A minibinder against the copper chaperone CopZ

The surface of the copper chaperone CopZ covered by this 92-residue helical minibinder consists of helical stretches rich in serines and acidic residues, together with their adjoining loops. Every structure and binding outcome described here is a prediction from a modeled complex, not a measurement.

Target sequence: MAQETLTVKGMSCGHCVSSVEGSVGELSGVESVKVALDKGQVEVSYNENELNLGKIKEVIEDQGYDVVS

Starting binder sequence: PSYYERIRARRERLLRSRRFMEYIYRAKLEARRLGIEDDSEIAEFVLRRMYEYRDRIEDPEVRRIVREVLREAERDPTLIHVAIRVAVREYR

Here is the predicted structure of the unmutated complex.
Amino acid sequence: MAQETLTVKGMSCGHCVSSVEGSVGELSGVESVKVALDKGQVEVSYNENELNLGKIKEVIEDQGYDVVS
Amino acid sequence: PSYYERIRARRERLLRSRRFMEYIYRAKLEARRLGIEDDSEIAEFVLRRMYEYRDRIEDPEVRRIVREVLREAERDPTLIHVAIRVAVREYR
């Protein structure tokens, strides 16, 4: 299990939290996902043997957010 | 379908209607003239304009789509918010 904290720009409301947590959380290999809206961060635990961080970033960015880390 | 796929499908459906996208693009420009720069705030501004004017839209294609979008927003406001946000951002 890898744990990563991503800095994500463009998340400004509860809809942003729900969409990111929902879409990332449904990916096979994700153990947990939590958005810290006040910090602009997405905390994710995932199985790096099933899923790479690049896919997680792609799902977030495809919803119109900018992953800066 | 997954939540991610549902958002993408709705976004793509909206983007297929040039007349609808022109309608919401004008609302986006209005938001920016008022100093609204955040993409999520723009999406909410656009949705509010749709809601306020839903029965006053003369273009029947645009009126139909607006009514459909607003009906869906009652069922799943997050899905519609994100779909609008991305569609407006990607249109031009």
């Amino acid at each position: 299990m890898a744990q990563e904290t991503l800095t994500v720009k463009g998340m400004s409301c509860g809809h942003c939290v729900s969409s990111v947590e929902g879409s990332v959380g449904e990916l096979s290999g994700v153990e947990s996902v939590k958005v810290a809206l006040d910090k602009g961060q997405v905390e994710v635990s995932y199985n790096e043997n099933e899923l790479n961080l690049g896919k997680i970033k792609e799902v977030i960015e495809d919803q119109g957010y900018d992953v800066v880390s | 379908p997954s939540y991610y796929e549902r958002i993408r499908a709705r976004r793509e459906r909206l983007l297929r209607s040039r007349r609808f996208m022109e309608y919401i693009y004008r609302a986006k420009l209005e938001a920016r003239r008022l100093g609204i720069e955040d993409d999520s705030e723009i999406a909410e501004f656009v949705l509010r304009r749709m809601y306020e004017y839903r029965d006053r839209i003369e273009d029947p294609e645009v009126r139909r789509i607006v009514r459909e979008v607003l009906r869906e927003a009652e069922r799943d406001p997050t899905l519609i918010h994100v779909a609008i946000r991305v569609a407006v951002r990607e249109y031009r």

In the starting design, the first running best, binder helix 1 meets target S19, S23, E26, V59 and D62. Binder helix 5 runs from target H15 to the stretch from Q63 to D66, while binder D38 and S40 hydrogen-bond to target S12. All changes are made in the binder.

Following R11N+D38Q+E44Y, the complex shows greatly impaired predicted binding. Binder R11 hydrogen-bonds to the backbone of target D62, D38 bonds to target S12, and E44 grazes target H15. The variant cannot be placed reliably, so lost hydrogen bonds are only a possible cause, and no single change can be blamed.

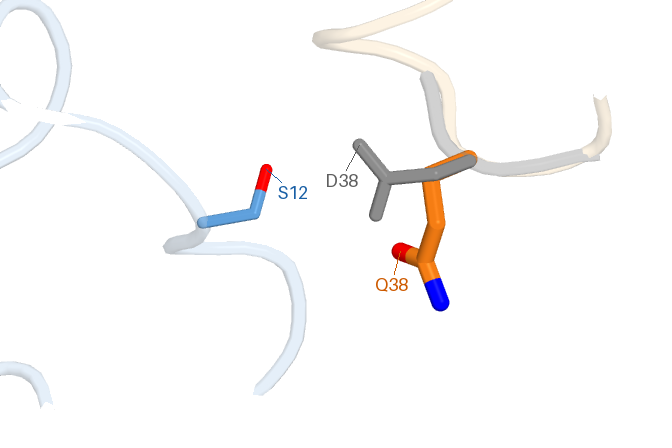
D38Q near target S12, overlaid on the earlier pose, with the old side chain gray, the new one orange and the target residue blue. Only one of the repeated predictions is pictured each time, with dashes for its possible hydrogen bonds; some don't hold up in repeat predictions, and the text doesn't count them.

The R85N variant is predicted to bind far worse than the running best. Binder R85, in helix 5, hydrogen-bonds to the backbones of target G10, Q63 and G64 and rests on Y65. Asparagine gives no dependable complex, probably because it is too short to span these loops.

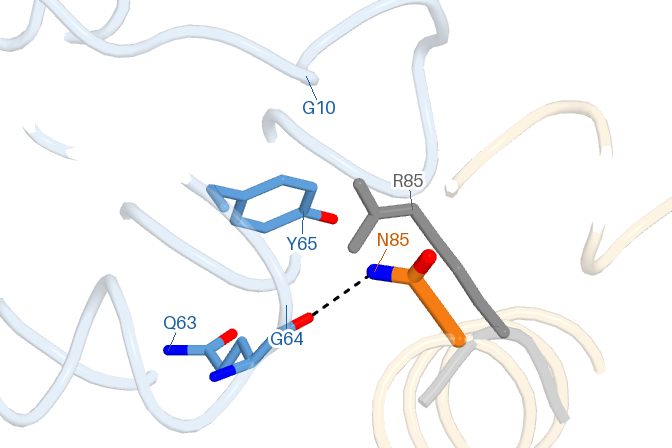
R85N with target G10, Q63, G64 and Y65.

In the R8M variant, the modeled bond with the target is stronger than in the running best. Arginine at this helix 1 position only brushes target D62, whereas methionine lies against D62 and Q63. Its flexible, nonpolar chain may cover their carbon atoms well enough to outweigh the lost contact between binder H81 and target C13. R8M is carried forward.

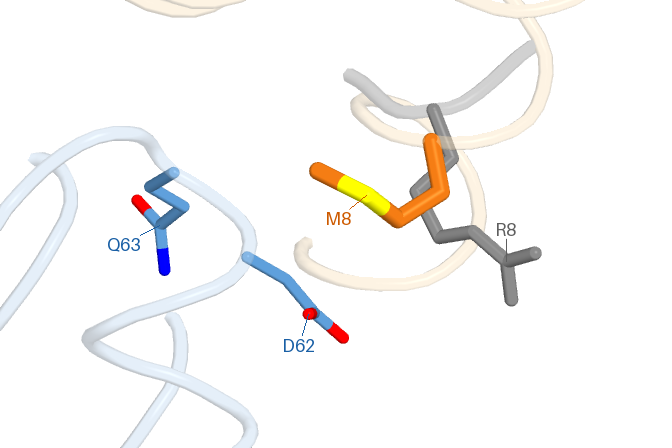
R8M with target D62 and Q63.

Following R85I, predicted binding falls sharply, and the binder's position becomes uncertain. The isoleucine side chain cannot donate the hydrogen bonds that arginine gives to the target backbone, and nonpolar bulk near target Y65 appears to be no substitute.

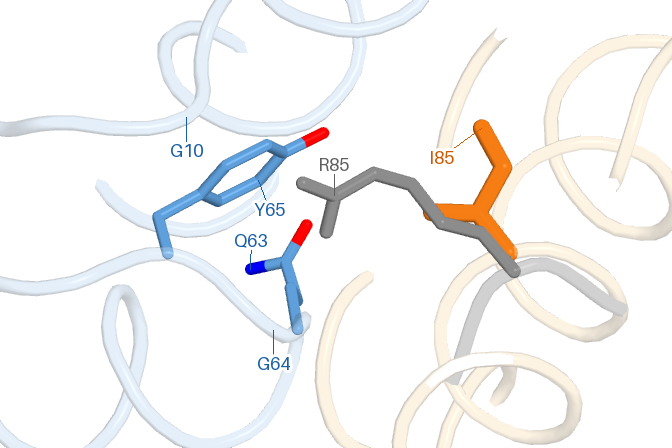
R85I overlaid on the earlier pose, with target G10, Q63, G64 and Y65.

The Y3F+M8R+P77E variant is judged far worse in computed binding. Binder F3 keeps the tyrosine's contacts with target S19 and E26, and E77 settles against target H15, but R8 gives up the packing on target D62 and Q63. Elsewhere, binder S40 switches from target S12 to the G10 backbone, Y4 loses its backbone hydrogen bond with target E26, and V82 leaves target Q63. The effects of the changes cannot be separated.

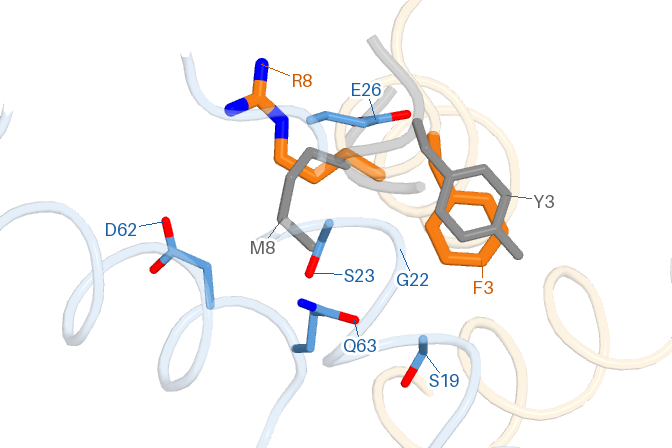
Y3F and M8R with target S19, G22, S23, E26, D62 and Q63.

In the S40T+H81Y+V82L variant, the bond is expected to be much weaker. Binder S40 hydrogen-bonds to target S12, while H81 and V82 touch target H15 and Q63 respectively. Each replacement is larger, which suggests crowding, but no trustworthy complex emerges to show it.

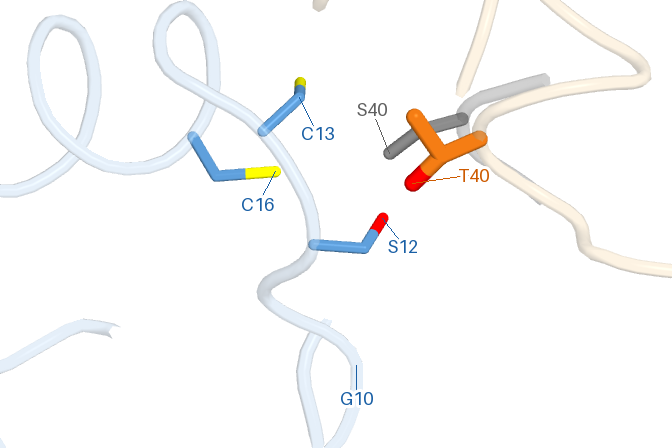
S40T overlaid on the earlier pose, with target G10, S12, C13 and C16.

Following V82L alone, modeled binding is again severely impaired, with no settled placement. This change is therefore damaging by itself. Valine sits against target Q63, and the longer leucine may not fit between helix 5 and the target.

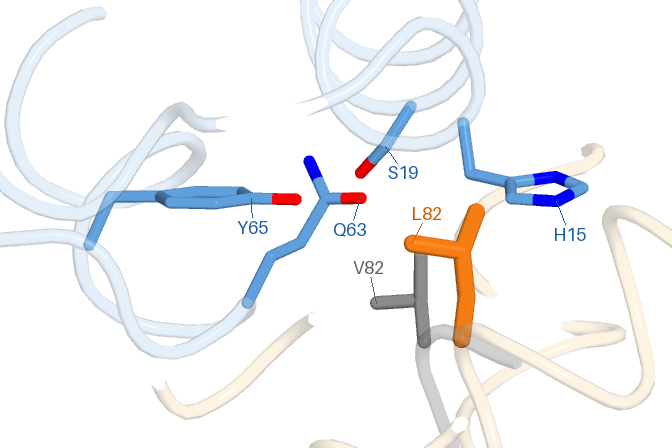
V82L with target H15, S19, Q63 and Y65.

The R85K variant is predicted to bind worse than the running best. Lysine keeps the bond to the target Q63 backbone and the packing on Y65, and adds a hydrogen bond to Y65. It loses target G10 and G64, however, and binder Y3 slips off target S19. A long, positive side chain seems to do part of the job, but arginine's broad guanidinium group can reach backbone oxygens in several directions.

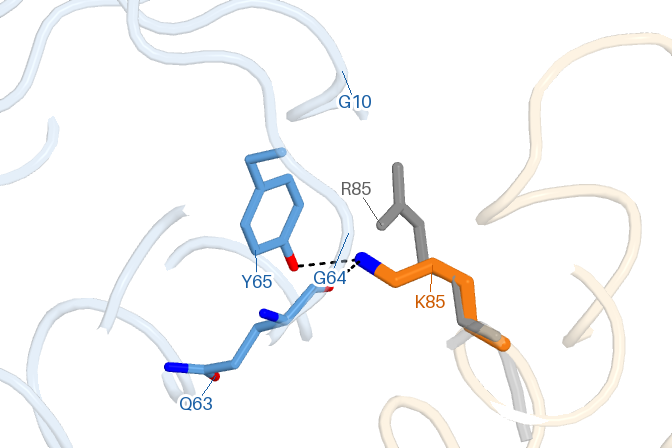
R85K with target G10, Q63, G64 and Y65.

In the T78Q variant, the computed bond is far weaker. Binder T78, in helix 5, hydrogen-bonds to target H15 and nestles against H15, S18 and S19. Glutamine is also polar but may be too long for this close approach; its own contacts remain uncertain.

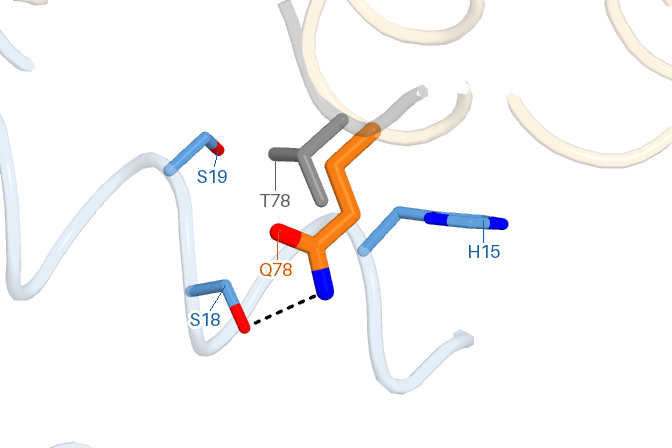
T78Q with target H15, S18 and S19.

Following I7F+M8R+R13L, the complex shows greatly improved predicted binding. Binder I7 only skims target S19 and Q63, whereas F7 lies against D62 and Q63, the patch that position 8 largely vacates on returning to arginine. Binder Y3 gains a hydrogen bond to target S19 and contact with S23, although R85 loses its bond to the target Q63 backbone. Position 13 has no lasting target contact before or after. The broad phenyl ring is a plausible contributor, but this variant does not isolate it. All three changes are carried forward.

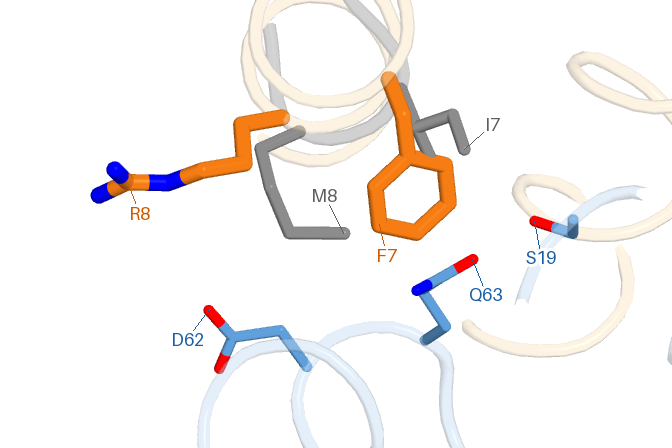
I7F and M8R with target S19, D62 and Q63.

Against the new running best, the Y3L+F7I+R75E variant is judged far worse in modeled binding. Binder L3 trades target S19 and S23 for G22, and I7 no longer covers target D62 and Q63. Position 75 makes no steady contact in either form. Binder Y4 and R89 also lose backbone hydrogen bonds with target E26 and G64 respectively. Removing both rings may loosen helix 1.

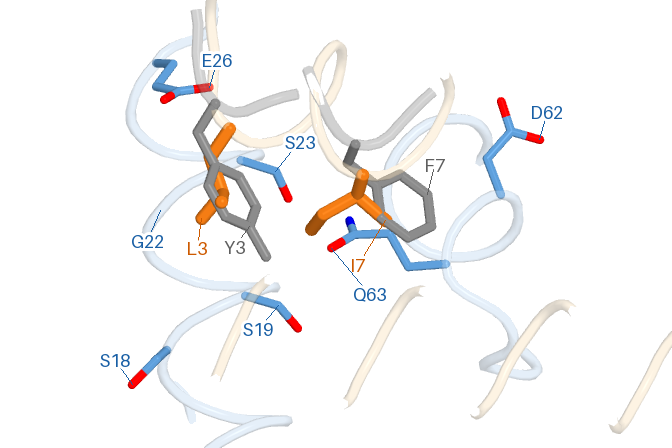
Y3L and F7I with target S18, S19, G22, S23, E26, D62 and Q63.

In the Y3K+Y4I+R11Y variant, the predicted bond is much weaker, and no reliable arrangement is found. Besides Y3, the binder loses Y4, which covers target S23, V59 and D62 and hydrogen-bonds to D62, and R11, which holds the D62 backbone. Any of these losses could matter.

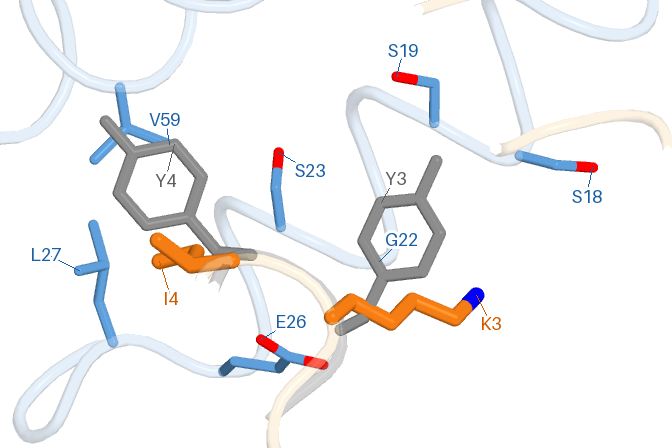
Y4I and Y3K with target S18, S19, G22, S23, E26, L27 and V59.

Following F7T, computed binding drops steeply and the complex is poorly defined. Small, polar threonine presumably cannot cover target D62 and Q63 as the ring does. This single change supports the importance of F7 in the running best.

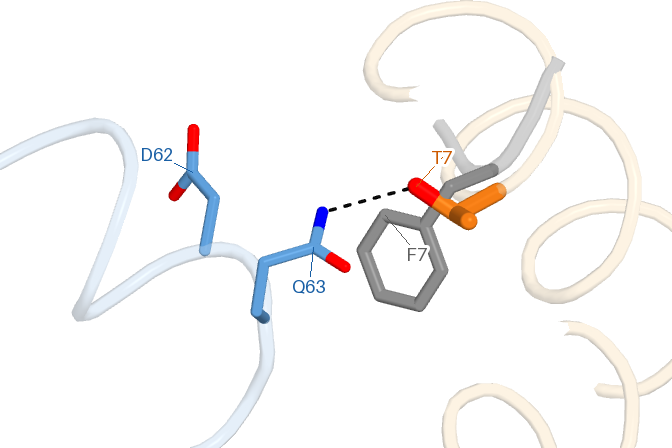
F7T with target D62 and Q63.

The Y3F+L29R+V82A variant is expected to bind far worse. Binder F3 still lies on target S19 and S23 but lacks the hydrogen bond to S19. Binder A82 hardly reaches target S19, where valine meets both S19 and Q63, and H81 loses target C13. Position 29 has no stable target contact. Alanine may leave a gap, though its share of the loss is unknown.

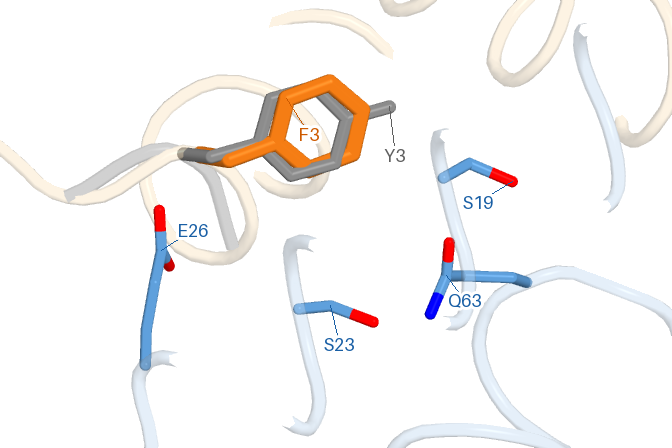
Y3F with target S19, S23, E26 and Q63.

In the Y3F variant, the modeled bond is weaker than in the running best. The backbone hydrogen bond with target E26 survives, but the bond to S19 and the contact with S23 go, and binder V82 leaves target S19. The tyrosine hydroxyl thus appears useful, and the larger loss in the preceding variant suggests a further cost from V82A, L29R or both.

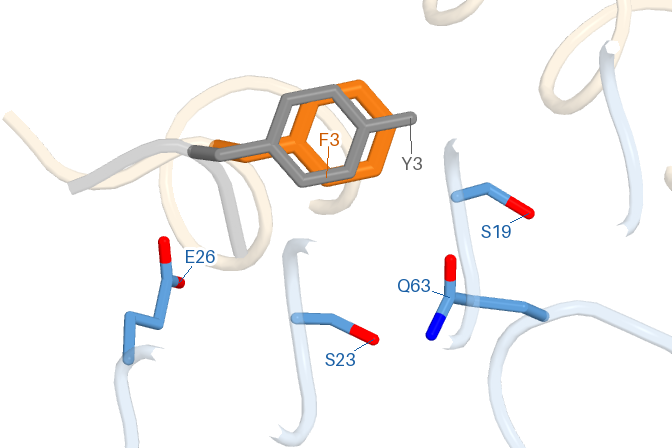
Y3F with target S19, S23, E26 and Q63.

Following R89L, predicted binding is greatly impaired, with no convincing placement. Binder R89, in helix 5, rests on target G64, hydrogen-bonds to its backbone and forms a salt bridge with D66. Leucine can supply neither polar interaction, which likely explains the loss.

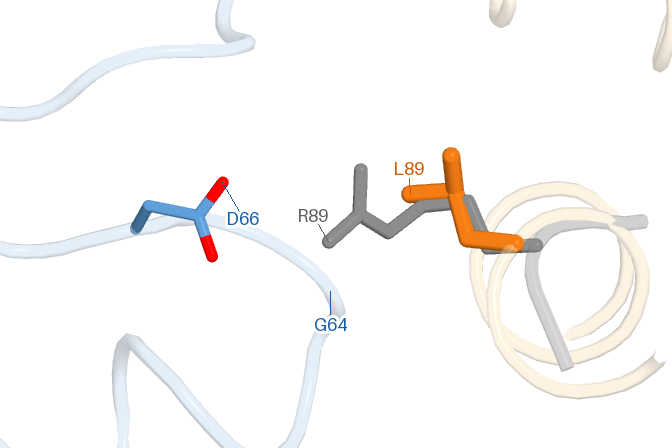
R89L overlaid on the earlier pose, with target G64 and D66.

The Y4K+D38T+V86L variant is judged far worse in computed binding. The changes remove the binder ring on target S23, V59 and D62, replace a hydrogen-bond partner of target S12, and enlarge a residue touching target Q63. The resulting complex is too uncertain to show which matters most.

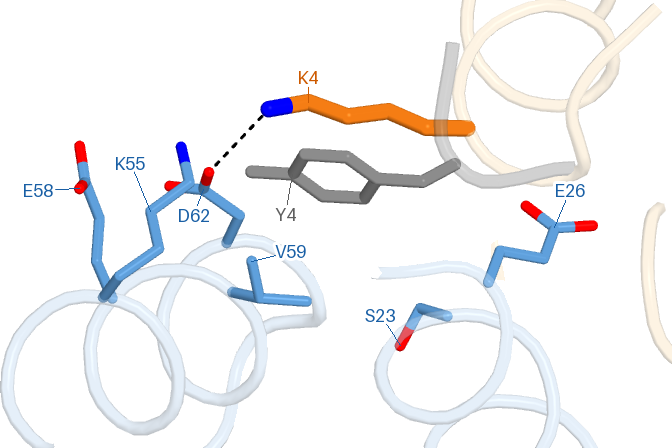
Y4K with target S23, E26, K55, E58, V59 and D62.

In the V82P variant, the predicted bond is far weaker, and the binder finds no clear seat. Proline lacks the backbone hydrogen a helix needs, so it may distort helix 5 as well as disturb the fit against target S19 and Q63.

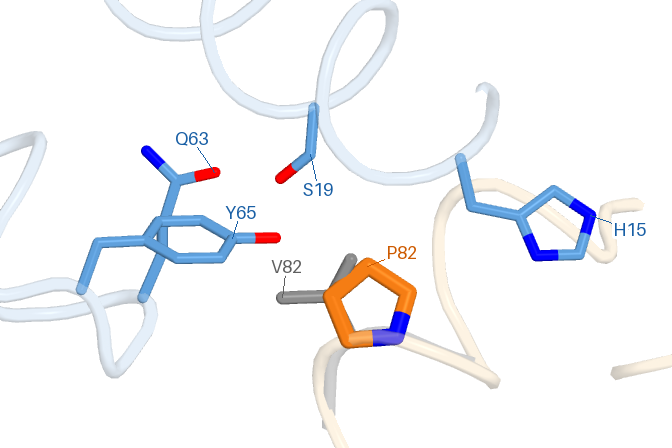
V82P with target H15, S19, Q63 and Y65.

The best design overall comes from I7F+M8R+R13L. Because position 8 returns to arginine, it differs from the start only by I7F+R13L. It is predicted to bind far better than the start, and its interface is modeled with confidence.

Final binder sequence: PSYYERFRARRELLLRSRRFMEYIYRAKLEARRLGIEDDSEIAEFVLRRMYEYRDRIEDPEVRRIVREVLREAERDPTLIHVAIRVAVREYR

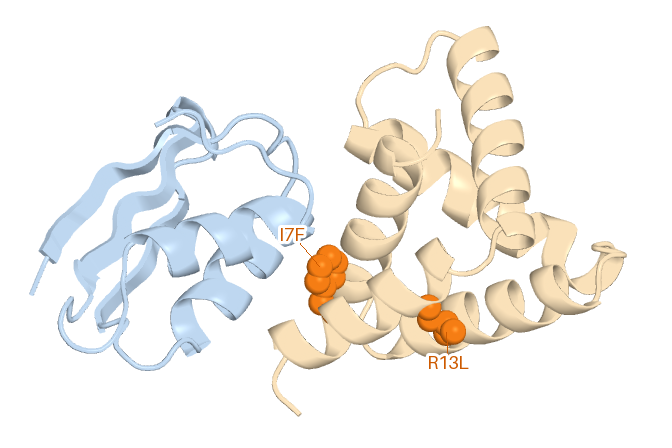
The final complex, with the target pale blue, the binder pale orange and the side chains changed by I7F+R13L as orange spheres.

The predictions favor a binder that meets CopZ with aromatic side chains on helix 1. These are tyrosine at position 3, with its hydroxyl on target S19, and phenylalanine at 7, over target D62 and Q63. Binder Y4 and R11 also engage target D62, and D38 and S40 engage target S12, but these four are changed only in combinations, so their individual needs are less certain.

On helix 5, the predictions favor compact threonine at 78 and valine at 82, with arginines at 85 and 89 to reach the target's loop backbones and D66. They disfavor lengthening 78 or 82, placing proline at 82, replacing either arginine (even with lysine at 85), and giving up the ring at 7 or the hydroxyl at 3.